# Fitting a minibinder to the polar surface of YaaA

A surface rich in charged and polar groups poses a chemical problem: water already satisfies those groups, and a binder has to replace it with partners of the right charge and geometry. The target here is the peroxide stress protein YaaA from Actinomycetota, possibly a single domain of it. The site combines acidic helical residues, lysine-bearing loops, a cluster of hydroxyl groups and some hydrophobic surface.

Target sequence: MLILLPPSEKKATTAGPAISVYTGVLYNALSWATLTKSAQARGSKSLIIISAKYGVLKPLDVIEPYKQKINAGEMREEVTNELSQIPTELIIDCRSSTYKTVWTPPHEKSVEIKVFTKVDGTKKVITHMSKKTRGEVTRLLLLSKKLPTNPRELQAIVAQHYECELLPASENYPWVLEVIC

Starting binder, 74 residues: QLPPAIQLAQRLLKRLLKRRERYLASGGKMPEPDGAKNDPDGALKGAVTPTAEEDEAEIQKLQAKLAAYRQQQQ

In silico complex, binder last:
């Protein structure tokens, strides 16, 4: 299982592990420091952070805070080469749209997390709720007793806490898990 | 087996050296960011494009870090 995370604009003021340097809404909801030791060990194997400066990061990679803007074209080849070599049965994509162009995972085993709020039966996207819910889903998966190995198993775990709908992949797009927060 | 911090430094240095080659080949123009025409998530708010001078300082810092590591292995 791989979980793809965006970076955060909000950052700590000092160098440290990447998971602690990024301090935005997603990372607050993930709440790494309050995870069990076993959940942190799973996170160290499962989490990939896409950094505007560093490219591919693992949670405990030590980085410095930065303000650098992403240039997806400059890092796309390197990020693709690194991530395509990692064997996994399932990729859970929690990246924001800005960072999705850096790497396109294999569609058949990739699930994009799309978050909506229902207002009078209409699905609506609210940016801070999307970040919060992606952090919560990440936390949920790190604390889960068993790892999902496919999109339907992912749906089953997430459905314990959220109304959600799984949309199938195609040749041109990944699976989508629509999550109502 | 290289320490994770040294592996990260090597990858970042390789990318920065490649960017410098493109910068020099273009007659001294920094590459512009591609693809991002909007920022609905606020991900680029407060972000800046590095200057050639900032890149060179980072290159020198990474080269010094790698040189210090190699010295310690003797």
């Amino acid at each position: 299982m791989l979980i793809l995370l965006p970076p955060s604009e909000k950052k700590a003021t000092t160098a440290g592990p990447a998971i602690s340097v990024y301090t935005g809404v997603l990372y607050n909801a993930l709440s790494w420091a309050t995870l069990t030791k076993s959940a942190q060990a799973r996170g160290s194997k499962s989490l990939i952070i896409i950094s505007a400066k560093y490219g591919v990061l693992k949670p405990l990679d030590v980085i410095e805070p930065y303000k650098q803007k992403i240039n997806a074209g400059e890092m796309r080849e390197e990020v693709t080469n690194e991530l395509s070599q990692i064997p996994t049965e399932l990729i859970i994509d929690c990246r924001s749209s800005t960072y999705k162009t850096v790497w396109t995972p294999p569609h058949e085993k990739s699930v994009e997390i799309k978050v909506f709020t229902k207002v009078d039966g209409t699905k609506k996207v609210i940016t801070h709720m999307s970040k919060k819910t992606r952090g919560e889903v990440t936390r949920l998966l790190l604390l889960s007793k068993k790892l999902p190995t496919n999109p339907r198993e992912l749906q089953a775990i997430v459905a314990q806490h959220y109304e959600c709908e799984l949309l199938p992949a195609s040749e041109n797009y990944p699976w989508v898990l629509e999550v109502i927060c | 087996q290289l320490p994770p911090a040294i592996q990260l430094a090597q990858r970042l240095l390789k990318r920065l050296l490649k960017r410098r080659e493109r910068y020099l080949a273009s007659g001294g123009k920094m590459p512009e960011p591609d693809g991002a025409k909007n920022d609905p998530d606020g991900a680029l708010k407060g972000a800046v494009t590095p200057t050639a001078e900032e890149d060179e300082a980072e290159i020198q810092k990474l080269q010094a870090k790698l040189a210090a590591y190699r010295q310690q292995q003797q």

The binder meets this site with its first helix, a long loop and part of its second helix. Every structure and outcome below is computed, and none comes from a measurement of affinity.

## 1. Val48Ile

With Val48Ile in the binder's loop, computed binding is about the same, and the starting design stays. Both residues form backbone-to-backbone hydrogen bonds with target Lys67 and Lys69 and rest against Lys67. The extra carbon finds no new partner.

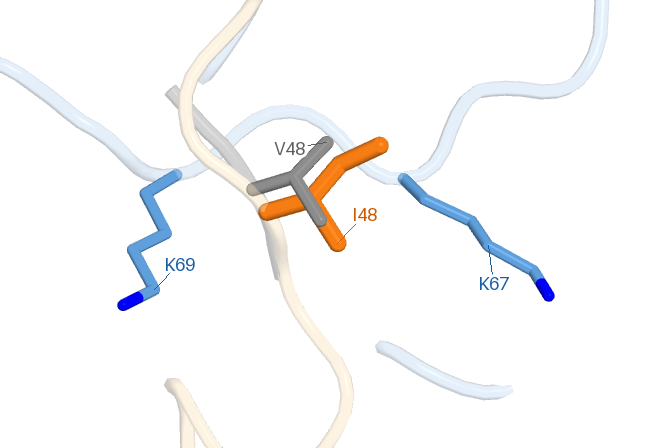
Val48Ile beside target Lys67 and Lys69, with the old side chain gray, the new one orange and target residues blue. Each close-up shows one of several predicted models, with close polar atoms joined by dashes; only those that persist from model to model count as bonds in the text.

## 2. Ala43Asp

Ala43Asp is predicted to boost binding and is carried forward. In the binder's loop, alanine only grazes target Glu9, Ser96, Thr98 and Tyr99. Aspartate hydrogen-bonds to Ser96 and Thr98, lies against Thr98 and Tyr99, and forms a salt bridge with Lys131. A short carboxylate is well suited to accepting hydrogen bonds from neighboring hydroxyls, which probably explains the gain.

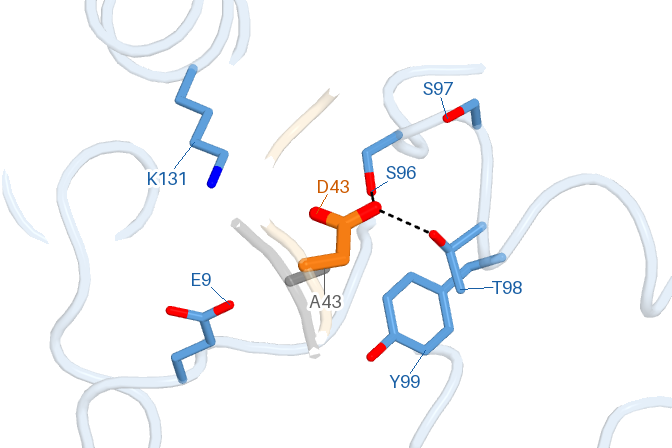
Ala43Asp with target Glu9, Ser96, Ser97, Thr98, Tyr99 and Lys131.

## 3. Asp34Glu

Asp34Glu leaves predicted binding essentially level and is not kept. Either acid at this loop position hydrogen-bonds to target Asn71 and the backbone of Gly73, and pairs with Arg76. Glutamate adds a backbone hydrogen bond with Ala72 and contact with Gly73, without evident benefit.

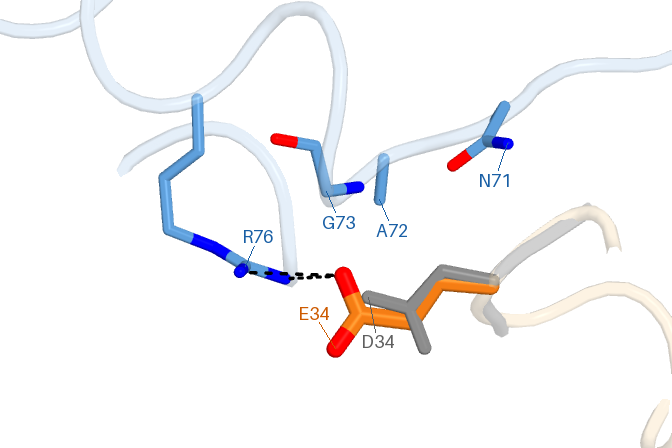
Asp34Glu with target Asn71, Ala72, Gly73 and Arg76.

## 4. Asp43Pro

The Asp43Pro variant is less likely to bind, by the model, so aspartate stays. Proline holds no lasting contact with the target, giving up the bonds to Ser96, Thr98 and Lys131. Binder Asp39 now touches Thr98, but binder Asp41 and Asp34 lose hydrogen bonds to Ser97 and Asn71, and Arg11 loses contact with Glu78. The missing carboxylate is a likely cause, perhaps compounded by proline's rigid backbone.

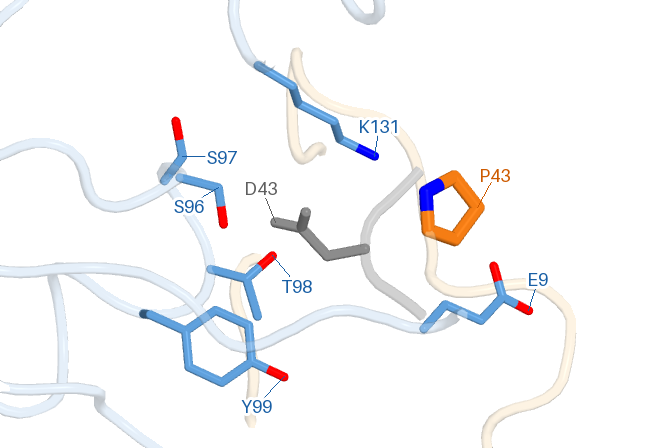
Asp43Pro with target Glu9, Ser96, Ser97, Thr98, Tyr99 and Lys131.

## 5. Ala47Arg

Computed binding goes up with Ala47Arg, which joins Asp43 in the best design so far. Alanine at this loop position touches only target Lys69. Arginine extends along Lys67, Gln68 and Lys69 and reaches Glu9, forming a salt bridge. Its length and terminal charge plausibly let it cover the target's loop and pair with an acid at once.

Nearby, binder Leu44 gains contact with Lys69, and Asp43 gains a hydrogen bond to the backbone of Thr98 while losing its salt bridge to Lys131. The backbones of binder Asp34 and Asp41 lose their bonds to Asn71 and Lys131.

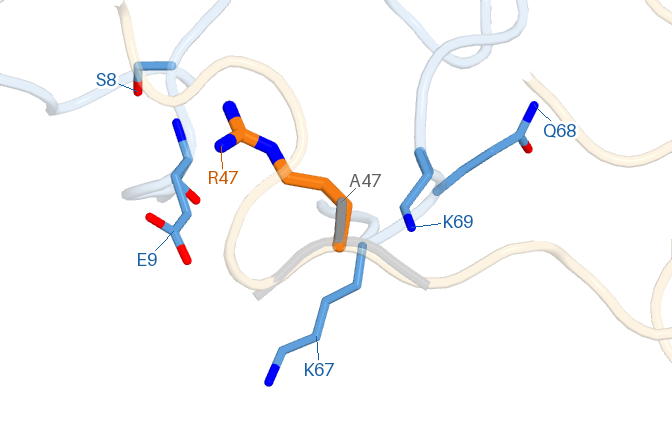
Ala47Arg with target Ser8, Glu9, Lys67, Gln68 and Lys69.

## 6. Asp43Leu

Asp43Leu is expected to make a much weaker binder and is discarded. Leucine resembles aspartate in shape, but its side chain cannot hydrogen-bond. The contacts with target Ser96, Thr98 and Tyr99 disappear, leaving only a faint touch on Glu9 and Lys131. Binder Asp41 also lets go of Ser96 and Ser97, suggesting that Asp43 helps seat its neighbor.

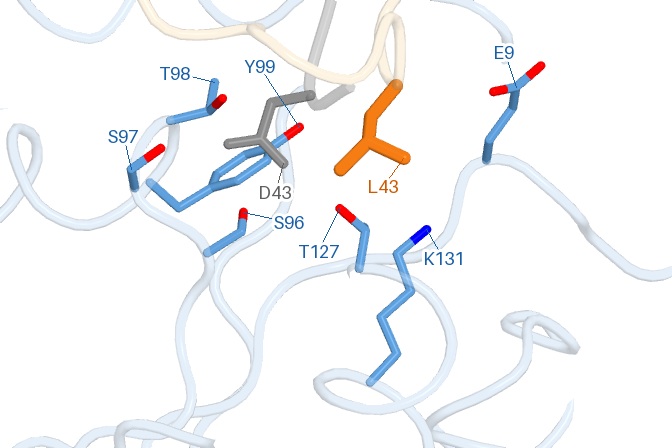
Asp43Leu with target Glu9, Ser96, Ser97, Thr98, Tyr99, Thr127 and Lys131.

## 7. Leu44Asp

Leu44Asp is predicted to diminish binding sharply, and leucine is retained. This loop residue trades contact with target Lys69 for a hydrogen bond to Tyr99, while binder Asp43 loses its hold on Thr98. New contacts from binder Asp34 to Ala72 and from Ala36 to Lys69 do not compensate. Adjacent carboxylates may repel each other and distort the loop, and the loss of leucine's nonpolar bulk may also matter.

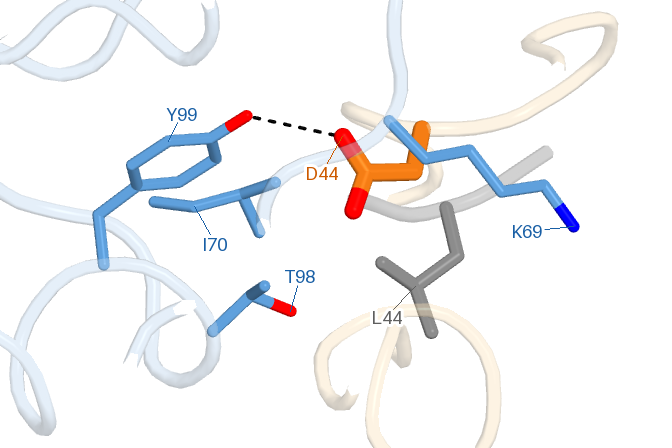
Leu44Asp with target Lys69, Ile70, Thr98 and Tyr99.

## 8. Lys18Arg

Lys18Arg, in the binder's first helix, makes little difference to computed binding and is set aside. Lysine has no consistent partner here, whereas arginine forms a salt bridge with target Glu77. Binder Asp34 also pairs with Arg76, while Arg11 loses packing against Glu82. A salt bridge that stays exposed to water often contributes little, which may be the case here.

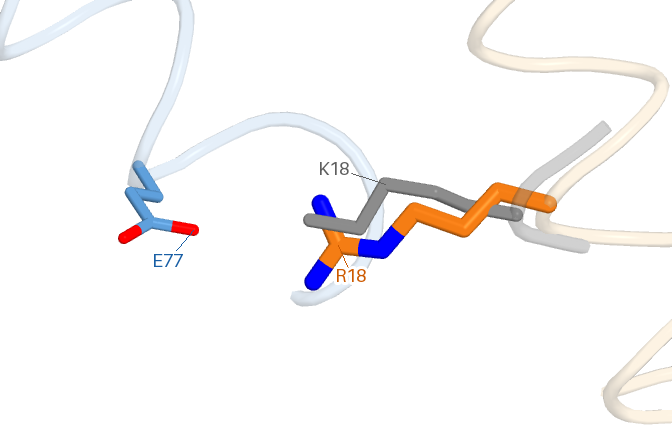
Lys18Arg with target Glu77.

## 9. Glu32Gln

After Glu32Gln, the design is about as likely to bind, by the model, so glutamate remains. Both loop residues merely brush target Asn71, and the charge seems unimportant. Binder Asp43 picks up a hydrogen bond to the backbone of Ser97, to no apparent effect.

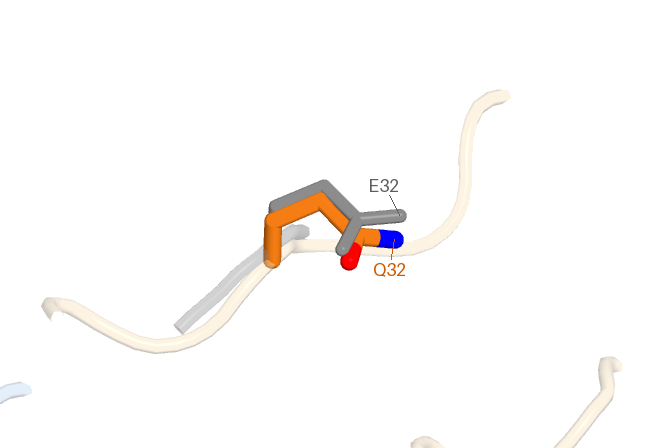
Glu32Gln, with no target residue near enough to be drawn.

## 10. Asp43Pro

Asp43Pro, now made with Arg47 present, sends computed binding far down and is again rejected. Proline abandons target Ser96, Thr98 and Tyr99, and binder Asp41 loses its hydrogen bonds to Ser97. Binder Asp34 gains contacts with Asn71 and Ala72, but neither these nor Arg47 rescue the design. Alanine, leucine and proline all fall short of aspartate, pointing to its polar side chain as the feature that matters.

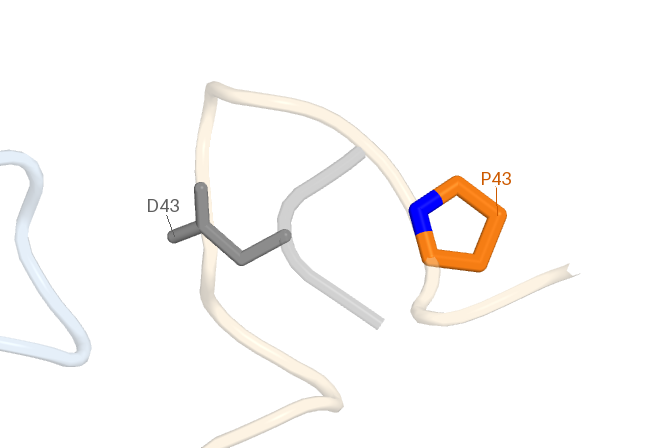
Asp43Pro, with the old binder laid onto the new pose and no target residue near enough to be drawn.

## 11. Pro40Ser

Pro40Ser is expected to give a weaker binder, so proline stays in the loop. It only skims target Ser97 and Thr127, whereas serine hydrogen-bonds to Ser97. Binder Asp34 gains contacts with Asn71 and Ala72, but Asp43 loses its bond to the backbone of Thr98. Proline may serve mainly to shape the loop, a role that a more flexible residue fills poorly.

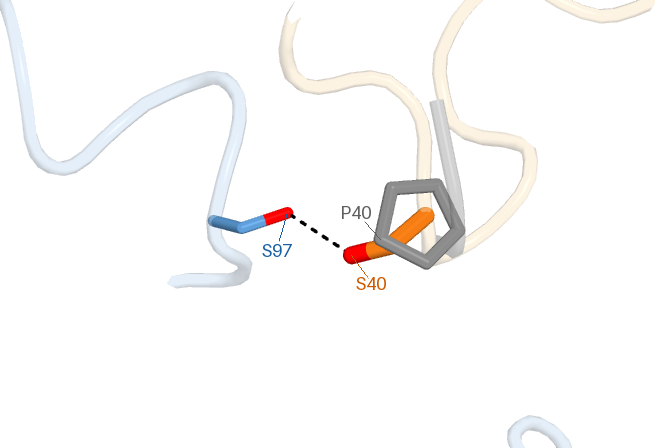
Pro40Ser with target Ser97.

## 12. Val48Ala

Predicted binding holds steady with Val48Ala, and the edit is not adopted. Alanine gives up side-chain contact with target Lys67 but keeps the backbone hydrogen bonds to Lys67 and Lys69; binder Asp34 also pairs with Arg76. Since both smaller and larger side chains are tolerated, position 48 appears to work through its backbone.

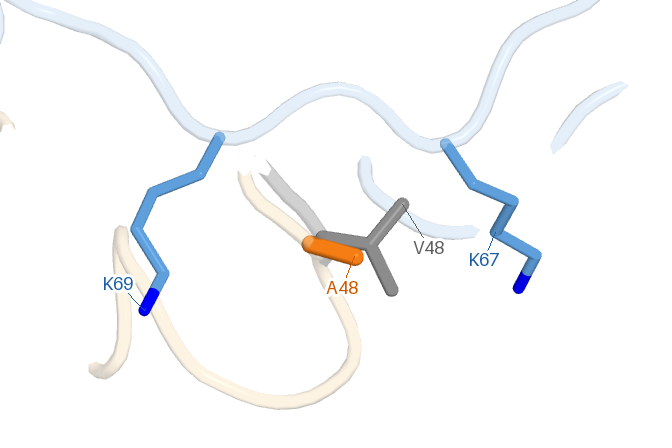
Val48Ala with target Lys67 and Lys69.

## 13. Pro31Glu

Pro31Glu neither boosts nor diminishes predicted binding appreciably, and the best design so far is unchanged. The loop proline lightly touches target Asn71. Glutamate brings a like charge close to target Glu74, while binder Asp34 gains the salt bridge with Arg76. Water may screen the repulsion at this peripheral position.

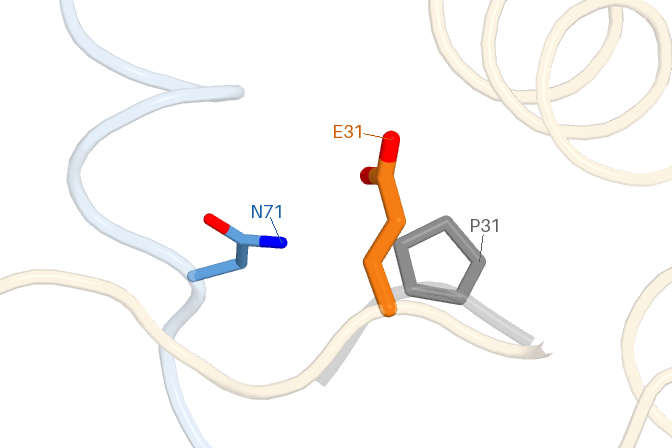
Pro31Glu with target Asn71.

## 14. Pro50Asp

With Pro50Asp the design is less likely to bind, by the model, and proline is kept. Both loop residues lie against target Gln68, so the contacts do not explain the decline. Lost rigidity is one possibility, and the cost of partly shielding an unpaired charge from water is another.

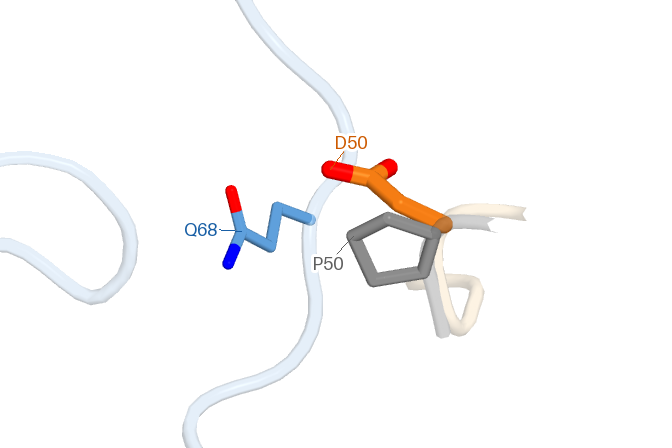
Pro50Asp with target Gln68.

## 15. Arg11Tyr

Computed binding goes down with Arg11Tyr, which is dropped. From the first helix, arginine hydrogen-bonds to the backbone of target Val56 and makes close contact and a salt bridge with Glu82. Tyrosine does none of this and only grazes Glu78. Binder Lys14 replaces Arg15 as the partner of Glu78, and Asp34 pairs with Arg76. A neutral ring seems a poor substitute for a positive hydrogen-bond donor beside this acidic helix.

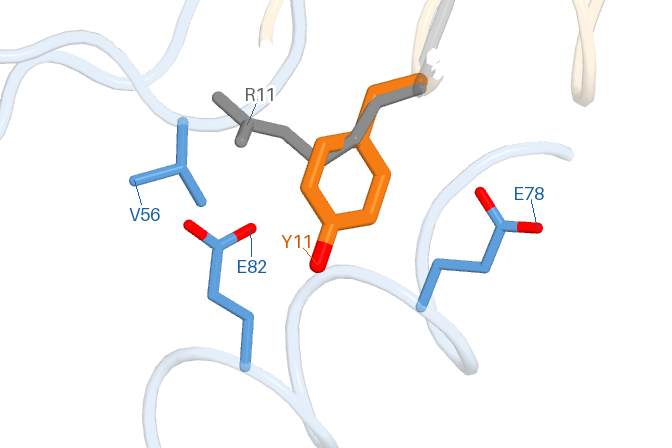
Arg11Tyr with target Val56, Glu78 and Glu82.

## 16. Asp41Glu

The Asp41Glu variant is expected to bind about equally well and is not carried forward. Both loop acids contact target Ser96 and hydrogen-bond to the side chain and backbone of Ser97. The longer glutamate also reaches target Arg134, and binder Asp34 pairs with Arg76, but these salt bridges bring no clear advantage.

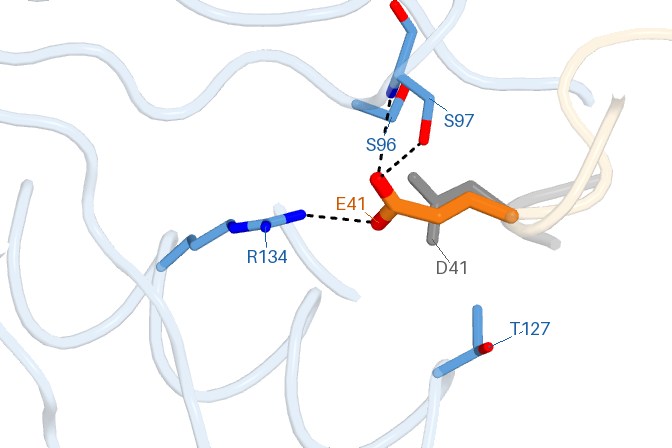
Asp41Glu with target Ser96, Ser97, Thr127 and Arg134.

## 17. Leu12Met

Leu12Met is expected to make a stronger binder and becomes the best design so far. Both side chains extend from the first helix onto target Lys53 and Tyr54, so the unchanged partners leave the gain unexplained. Flexible, unbranched methionine may fit more closely against the aromatic ring and the lysine's hydrocarbon stem.

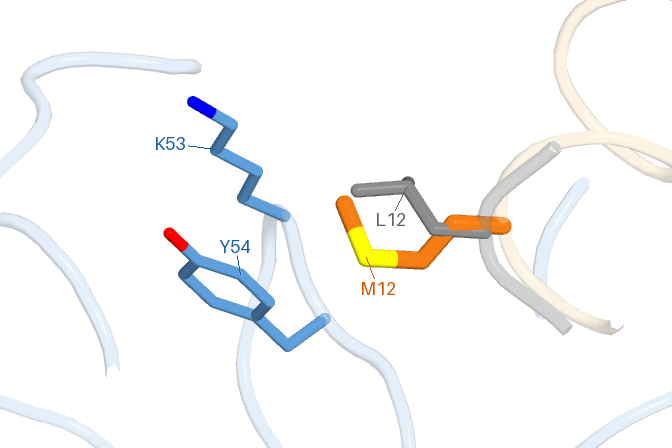
Leu12Met with target Lys53 and Tyr54.

## The resulting design

The best design overall carries Leu12Met, Ala43Asp and Ala47Arg. It is predicted to bind far better than the starting design, and its interface is modelled with confidence.

Final binder: QLPPAIQLAQRMLKRLLKRRERYLASGGKMPEPDGAKNDPDGDLKGRVTPTAEEDEAEIQKLQAKLAAYRQQQQ

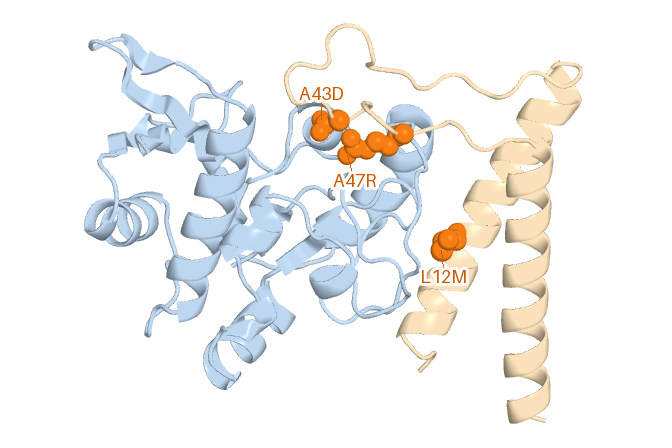
The whole final complex, with the target pale blue, the binder pale orange and the side chains that differ from the start as orange spheres.

## What this target wants

In the binder's loop, the predictions favor aspartate at 43, facing target Ser96, Thr98 and Tyr99, and a long positive side chain, arginine, at 47 to span Lys67 through Lys69 and reach Glu9. Either acid serves at 41, beside Ser97, and at 34, beside Gly73 and Arg76. Position 48 supplies backbone hydrogen bonds and accepts alanine, valine or isoleucine. Leu44, Pro40 and Pro50 each fare better than the replacement tried.

On the first helix, the predictions favor methionine at 12 against target Lys53 and Tyr54, and arginine at 11 for Val56 and Glu82. The final model also places binder Leu8 on Tyr54 and Leu57, and pairs binder Arg15, Lys18, Arg19 and Arg22 with target Glu78, Glu77 and Glu74. On the second helix, Glu58 and Lys61 pair with target Lys53 and Glu64. Of these supporting positions, only 18 is tested, and it accepts lysine or arginine.

The predictions argue against nonpolar residues at 43, aspartate at 44 or 50, serine at 40 and tyrosine at 11. They give little reward for extra peripheral salt bridges, and they disfavor new hydrogen bonds that come at the expense of Asp43's hold on target Thr98.